The starting design is a nanobody of 126 residues, modelled against a DUF1273 family protein from Oscillospiraceae.

Target sequence, possibly one domain of the protein: MTEKAVCFSGHRPEKLPGKGDAGRSETVFIKDLLHTKIEQSIHEGYTKFYSGVARGIDLWAAQAVLDLKEKYPDIKLFCVKPVENQGDNFPEEDRLVYESVISRADSVLCTSTGYSRDCYAVRNRYMVENSEKLIAFVNNYRSGTGQTINYARRTGIMTDITDLSDIDFNMKYRQLEFE

Starting nanobody: EVQLVESGGGLVQAGDSLRLSCTASGRDVSGHPMAWFRQAPGKEREFVSVIHWRFGYTDYADSVRGRFSISADSAKNTVYLQMNSLKPEDTAVYYCAVREWVFSIRTGRLTPKVHWGQGTQVTVSS

This is the structural model for those sequences.
């Protein structure tokens, strides 16, 4: 099998620097770096991209993959939902993006028939088990993202972790790394 | 090799408008953030404005907010700075910059790299 896959993990917007506000440089920095890491993965031979399509990092990664299909038409976006009614309670802004992503994805899979306390972990393990690399953006390791990172490490796939708590956003975000 | 050339500077009077252009050559830069900085005599270079058109993001230093407007034309590989209501304190050499991410084989990490233009003089007389 020559096709290689990447999966994503990261926080919901409320737990990120910039809180997902498009007018904040922190949000733009995170989105820019995520886009760049996806493009670098394409150059390294990865063609399949799995997103759990949660609000925040997951959804932004999915959007970046779809945007990059214009330049790299052979890459594929695989959306993996924990339950069928995911997105029903998203704020309207996020729900419109979510619905657009789902409609444009190359594949949509749901890993559980209904809600259970394990449904998110099942979805995350499925993505890791079908991938050769995890790209993760983490601010707090005591989280579902932290659990996914630990699982990826135990599984032995490559991990590309951006620890947002290690970044001084007061300086870097205003100039987007010009200084 | 990316090269940036600024143009549009000159001598104007307080209250006038001026439009600066910065054209990149050597590589398409339309996916990367681009910015204007300025440096007055005896002062350190300071941020003026930034655009990241992919994400619909612009920002301005407080001293120019509401008077200056940044924009880009990706087809021309060019960024613009429209400067309105110019003041003598806007007198400076204006520099264009672009920031890209560069993958380092040695570290396995993405690191920022900034390319700077040569600058264009703007002088605002009272």
């Amino acid at each position: 099998m020559t096709e290689k896959a990447v999966c994503f993990s990261g926080h919901r917007p409320e737990k990120l620097p910039g809180k997902g506000d498009a007018g904040r440089s922190e949000t733009v920095f995170i989105k820019d770096l995520l886009h760049t890491k996806i493009e670098q993965s394409i150059h390294e031979g990865y063609t399949k991209f799995y997103s759990g399509v949660a609000r925040g990092i997951d959804l932004w990664a999915a959007q970046a993959v779809l945007d990059l299909k214009e330049k790299y038409p052979d890459i594929k976006l695989f959306c993996v939902k924990p339950v069928e009614n995911q997105g029903d309670n998203f704020p309207e802004e996020d729900r419109l993006v979510y619905e657009s992503v789902i409609s444009r994805a190359d594949s949509v899979l749901c890993t559980s028939t209904g809600y259970s306390r394990d449904c998110y972990a099942v979805r995350n393990r499925y993505m890791v088990e079908n991938s050769e690399k995890l790209i993760a953006f983490v601010n707090n390791y005591r989280s579902g993202t932290g659990q996914t990172i630990n699982y990826a490490r135990r599984t032995g796939i490559m991990t590309d972790i951006t620890d947002l708590s290690d970044i001084d956003f007061n300086m870097k975000y205003r100039q987007l790394e010009f200084e | 090799e990316v090269q940036l050339v600024e143009s549009g500077g000159g001598l104007v009077q307080a209250g006038d408008s001026l439009r600066l252009s910065c054209t990149a050559s050597g590589r398409d830069v339309s996916g990367h953030p681009m910015a204007w900085f300025r440096q007055a005599p005896g002062k350190e270079r300071e941020f003026v404005s930034v655009i990241h058109w992919r994400f619909g993001y612009t920002d301005y230093a407080d001293s120019v907010r509401g008077r200056f407007s940044i924009s880009a034309d990706s087809a021309k590989n060019t960024v613009y700075l429209q400067m309105n209501s110019l003041k003598p304190e806007d007198t400076a050499v204006y520099y264009c910059a672009v920031r890209e991410w560069v993958f380092s084989i040695r570290t396995g990490r993405l690191t920022p790299k900034v390319h700077w233009g040569q600058g264009t003089q703007v002088t605002v007389s009272s």

Residues are numbered sequentially along each chain, not by an antibody scheme. All structures and binding changes here are computational predictions, not experimental observations.

The binder grips two parts of the target. Its P33, A35, F37, V50, A97, R99 and V114 surround F178 in the target's C-terminal tail. Its CDR2 and CDR3 lie along a helix, with H52, F55 and Y57 around target V28, W101 and L110 on target T36, and R99 in a salt bridge with target D32. Each mutant is compared with the template, the best design so far.

The thing to know about P33G with F103L is that the pair is predicted to weaken the interaction greatly. In CDR1, proline rests against target F178, which glycine hardly reaches. In CDR3, leucine only grazes target Q40, where phenylalanine made good contact. Both mutations remove packing surface, and glycine may also make its loop floppier.

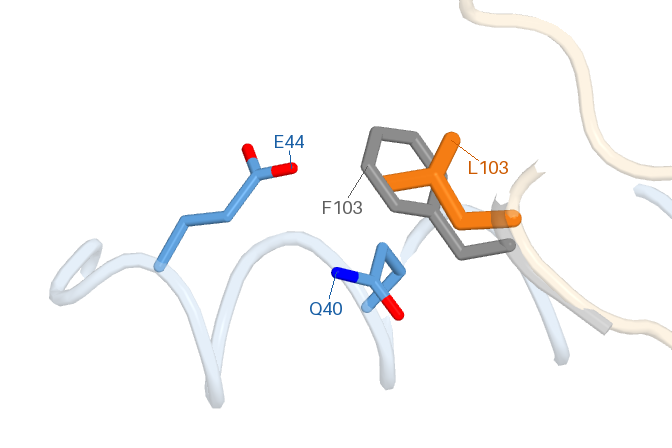
F103L near target Q40 and E44, with the old side chain gray, the new one orange and target residues blue. Dashes in these pictures mark polar contacts in a single prediction; the text counts only contacts that most of the models share.

It seems that P33W, F55R and Y57N, when placed in the template, are very unfavorable to predicted binding. No reliable bound structure emerges, so the new contacts are unknown. Tryptophan may crowd target F178, while the CDR2 mutations replace two rings on target V28 with polar groups less suited to a hydrophobic side chain.

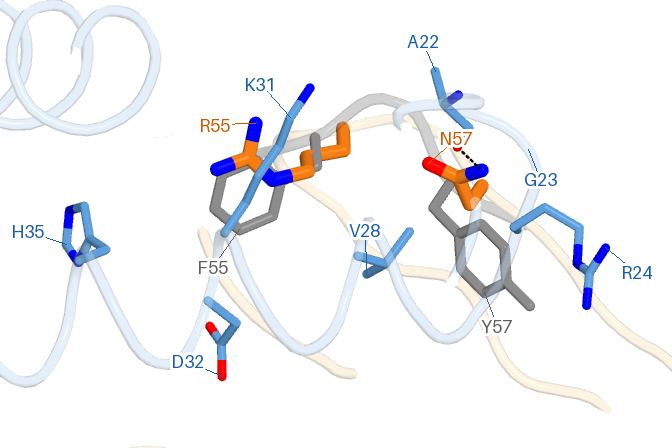
Y57N and F55R near target G23, V28, K31 and D32.

Predicted affinity for the A35E, R99K mutant goes down sharply, and its position on the target is uncertain. Both original residues, in CDR1 and CDR3, touch target F178. Glutamate probably puts a charge in a greasy pocket. Lysine keeps the positive charge but may be unable to both pair with target D32 and lie against the tail as arginine does.

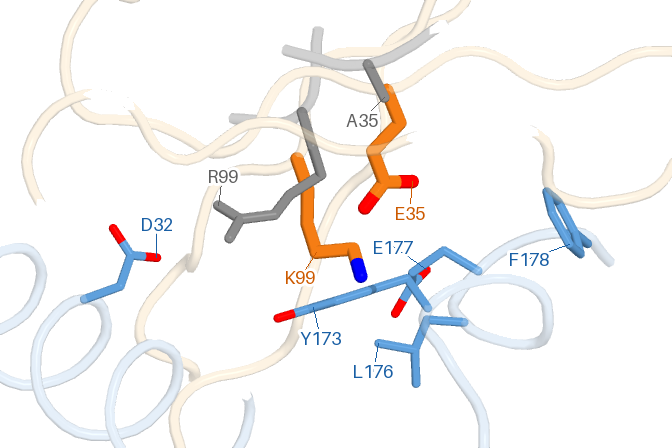
R99K and A35E near target D32, L176, E177 and F178.

Provided H52F and F55Y are present, the binder's hold on the target is expected to tighten. In CDR2, F52 still lies against target V28 and D32, though without histidine's hydrogen bond to D32, and Y55 keeps the contacts with target V28, K31 and D32. Binder V50 eases away from target F178. A more hydrophobic ring beside the valine may outweigh the lost bond, but neither mutation is tested alone.

This mutant becomes the template. In it, F103 has no stable contact, and R99 hydrogen bonds to the backbone of target L176.

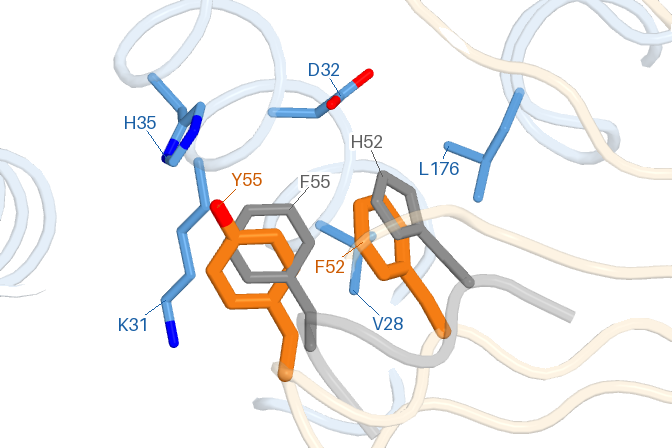
F55Y and H52F near target V28, K31 and D32.

It seems from the model that the D59N, F103Y, L110D mutant binds far less strongly than the template. Position 59 in CDR2 stays out of contact and Y103 reaches target Q40, but D110 gives up leucine's packing on target T36 and only brushes Q40. The binder shifts, and R99 loses its backbone bond. Swapping a hydrophobic contact for a short acid is a plausible cause.

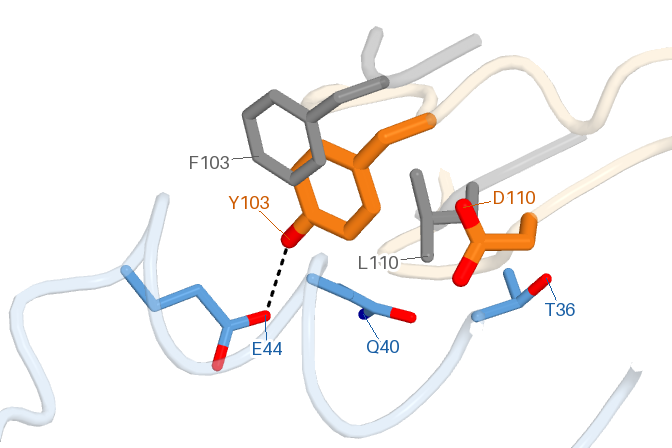
L110D and F103Y near target T36, Q40 and E44, with the old binder laid onto the new pose.

Our calculations indicate that D59S, F103Y and V114I together strongly disfavor complex formation. S59 makes no lasting contact, Y103 gains one with target H43, and I114 in CDR3 meets target F178 as valine did. These contacts do not explain the drop, although the extra methyl group might strain the pocket.

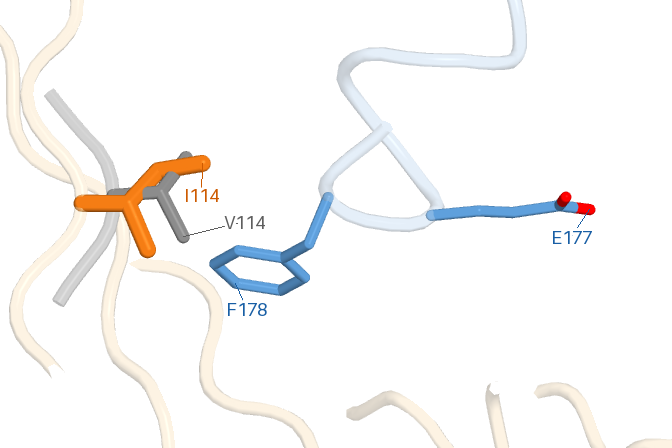
V114I beside target E177 and F178.

The thing to know about W101Y with F103Y is that the pair leaves the predicted interaction about the same. Y101 keeps tryptophan's contact with target T36, adds target L33 and hydrogen bonds to target E177, while Y103 reaches target Q40. New contacts do not guarantee a gain, and the template stays.

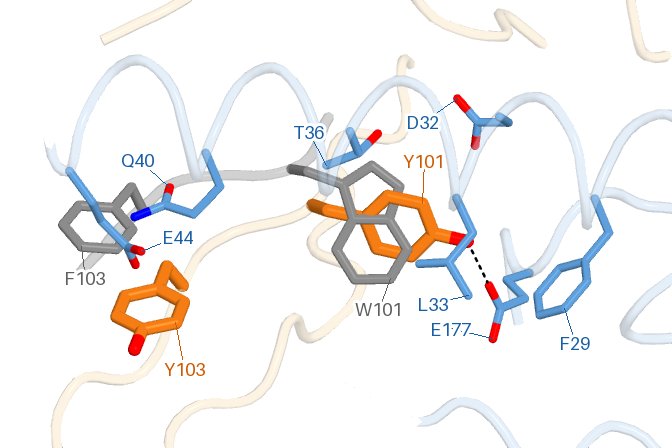
W101Y and F103Y near target L33, T36, Q40 and E177, with the old binder laid onto the new pose.

It seems that Y57I, D59W and F103W, when placed in the template, are highly unfavorable to modelled binding. The complex cannot be placed with confidence. Y57 spans target G23, S25, V28 and L176, a reach that isoleucine probably cannot match. The two tryptophans add bulk where the template has no stable contact.

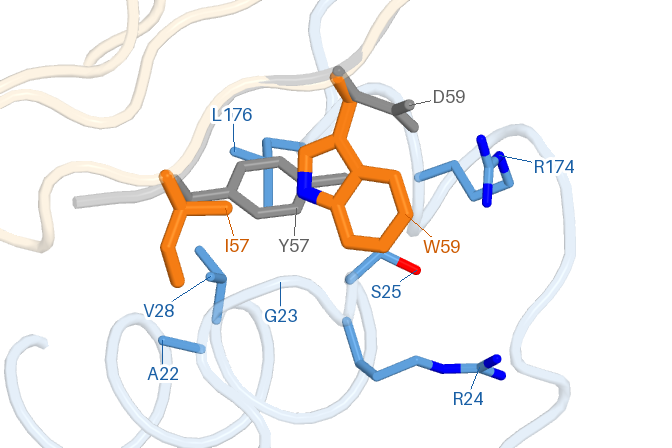
Y57I and D59W near target S25, V28, R174 and L176, with the mutant laid onto the template's pose.

Predicted affinity for the F52M, V98L, R109F mutant falls steeply. M52 keeps phenylalanine's partners, target V28 and D32. In CDR3, position 98 still just skims target F178 and position 109 stays unengaged. V50 regains contact with F178, but R99 loses its bond to the tail's backbone. That loss, or the trade of a rigid ring for a flexible chain, may contribute.

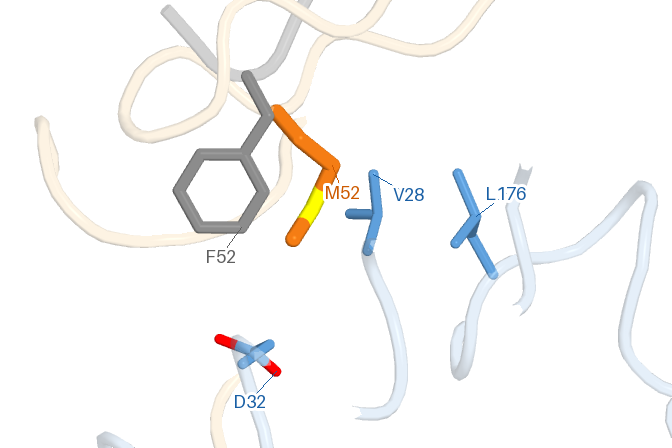
F52M beside target V28, D32 and L176.

Provided V50R and R109L are present, the binder's hold is predicted to loosen greatly. In CDR2, valine lightly touches target L176 and F178, and arginine does no more than graze E177 and F178. Position 109 still has no firm partner, and the binder moves. A long, charged side chain probably fits poorly at the edge of the pocket.

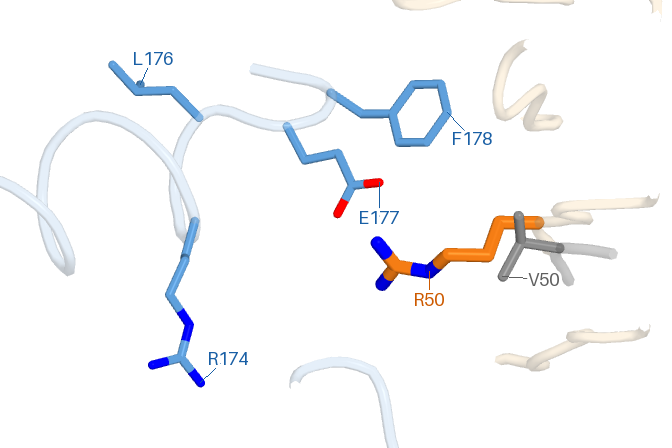
V50R near target L176, E177 and F178.

It seems that the A35L, F103W mutant binds much less strongly than the template in the model. W103 reaches target H43, but L35 meets target L176 instead of F178. The binder shifts, its F37 touching target L176 and its F47 and Y60 engaging target R174, while P33 and A97 lose F178. Leucine likely takes up room that the target's ring needs.

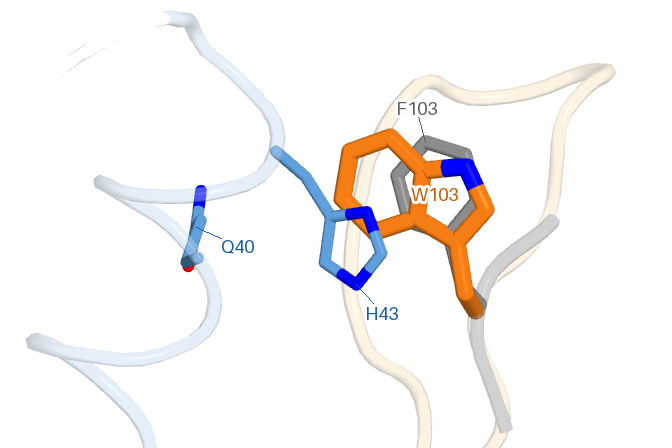
F103W near target Q40 and H43.

Our calculations indicate that W101V, F103T and R109N heavily disfavor complex formation. V101 still touches target T36, and positions 103 and 109 remain unengaged. The losses lie elsewhere: Y57 leaves target G23, L110 leaves target T36, and R99 loses its backbone bond. The larger side chains may help hold CDR3 in shape.

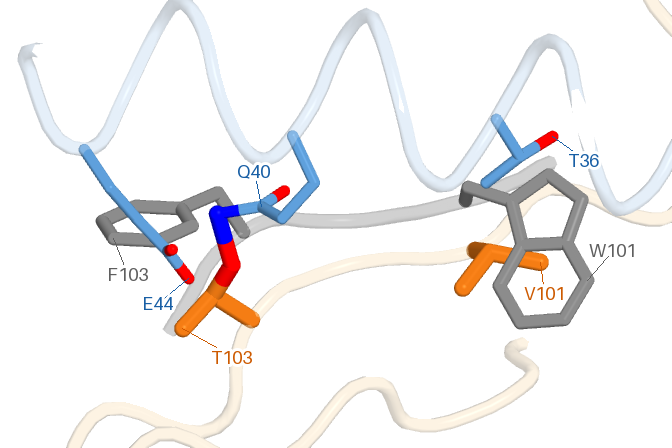
W101V and F103T near target T36, Q40 and E44, with the old binder laid onto the new pose.

The thing to know about Y55S with P112Y is that the pair is expected to weaken the interaction severely. No dependable complex is obtained. Serine is probably too small to cover target V28, K31 and D32 as tyrosine does, and replacing P112, which only skims target E177, may reshape CDR3.

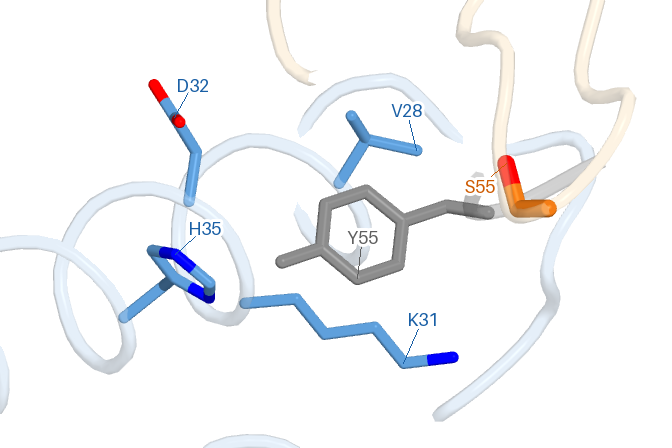
Y55S near target V28, K31 and D32, with the mutant laid onto the template's pose.

It seems that G31T, W101Y and F103Y, when placed in the template, are favorable to predicted binding. Y101 keeps the contact with target T36 and adds a hydrogen bond to target E177, linking helix and tail. The previously unengaged position 103 now rests on target H43. The two tyrosines alone were about neutral, so G31T makes the difference in this setting. Neither glycine nor threonine there holds a contact with the target, so the effect may be indirect, perhaps through a stiffer CDR1.

This mutant becomes the template. Its R109 and L110 both engage target Q40, and R109 forms a salt bridge with target E44.

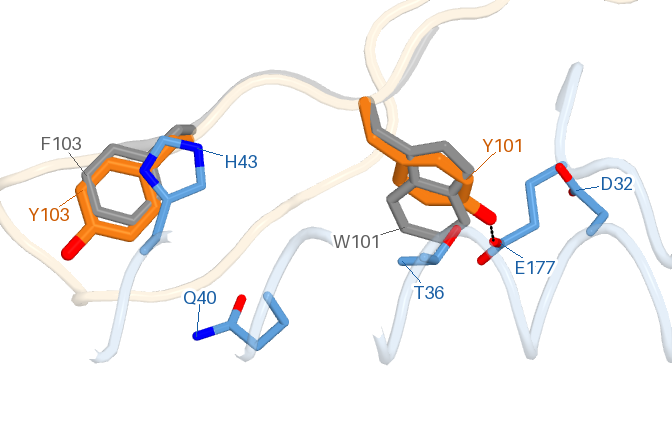
W101Y and F103Y near target T36, Q40, H43 and E177.

Predicted affinity for the Y55V, R109H, L110H mutant drops a long way, with no trustworthy structure to inspect. Valine removes the ring on target V28 and K31. Histidine, shorter than arginine and mostly neutral, is a poor substitute in the salt bridge to target E44, and it is more polar than the leucine lying on target T36, E39 and Q40. Any of these could matter.

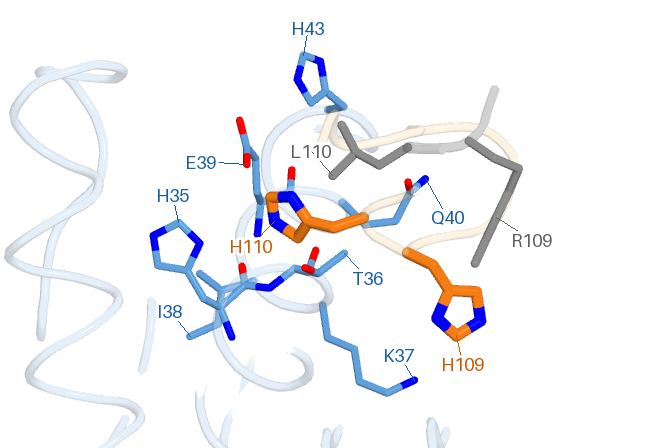
L110H and R109H near target T36, E39, Q40 and H43, with the mutant laid onto the template's pose.

Provided F52L, Y55N and L110M are present, the binder's hold is expected to slacken substantially. L52 keeps target V28 but loses D32 and L176, and N55 loses target K31 and merely brushes A22 and V28. M110 retains target E39 and Q40, including a backbone hydrogen bond, but leaves T36. Y57 also loses target L176. Added packing of Y101 on target E177 apparently cannot make up for so much thinning.

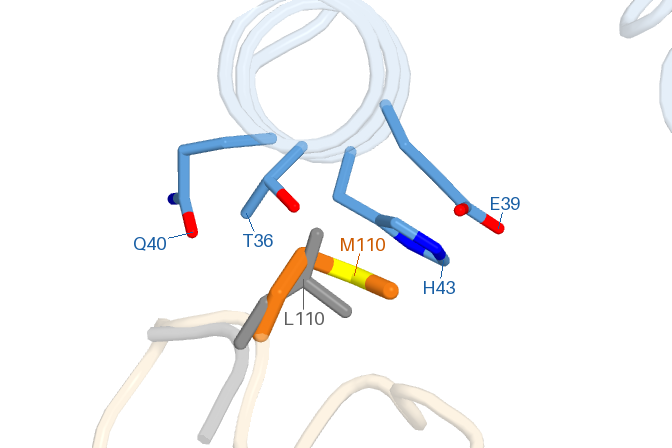
L110M beside target T36, E39 and Q40.

It seems that the P33L, F52L, R109H mutant binds far less strongly than the template, by prediction, and its placement is unresolved. The mutations alter the proline on target F178, the ring on target V28, D32 and L176, and the arginine paired with target E44. With all these sites disturbed, the loss cannot be assigned to one.

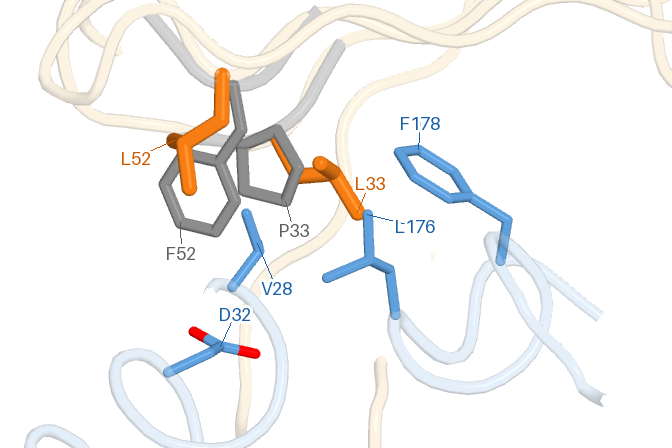
F52L and P33L near target V28, D32, L176 and F178, with the mutant laid onto the template's pose.

The best design overall carries G31T, H52F, F55Y, W101Y and F103Y. It is predicted to bind far better than the start, and its interface is modelled with confidence.

Final nanobody: EVQLVESGGGLVQAGDSLRLSCTASGRDVSTHPMAWFRQAPGKEREFVSVIFWRYGYTDYADSVRGRFSISADSAKNTVYLQMNSLKPEDTAVYYCAVREYVYSIRTGRLTPKVHWGQGTQVTVSS

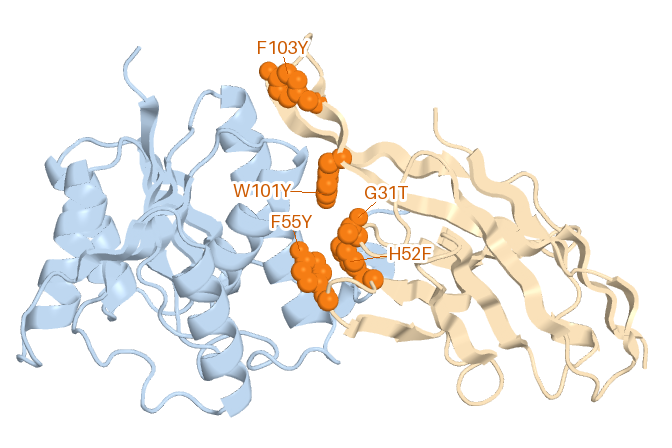
The final complex, with the target pale blue, the binder pale orange and side chains that differ from the start as orange spheres.

For this target, the predictions favor a snug, largely hydrophobic pocket for its F178, built from the binder's compact P33, A35, V50, A97 and V114 together with F37. Around target V28 they favor aromatic rings at binder positions 52, 55 and 57. Further along the helix they favor L110 on target T36, E39 and Q40, and tyrosines at 101 and 103 when accompanied by T31. The favored design also matches target acids with arginines: R54 with D67, R109 with E44, and R99 with D32 while it also holds the tail.

The predictions argue against adding bulk or charge to the F178 pocket, replacing the CDR2 rings with nonaromatic residues, or making position 110 polar. Because every mutant combines several mutations, these preferences are better supported as patterns than as rules for single residues.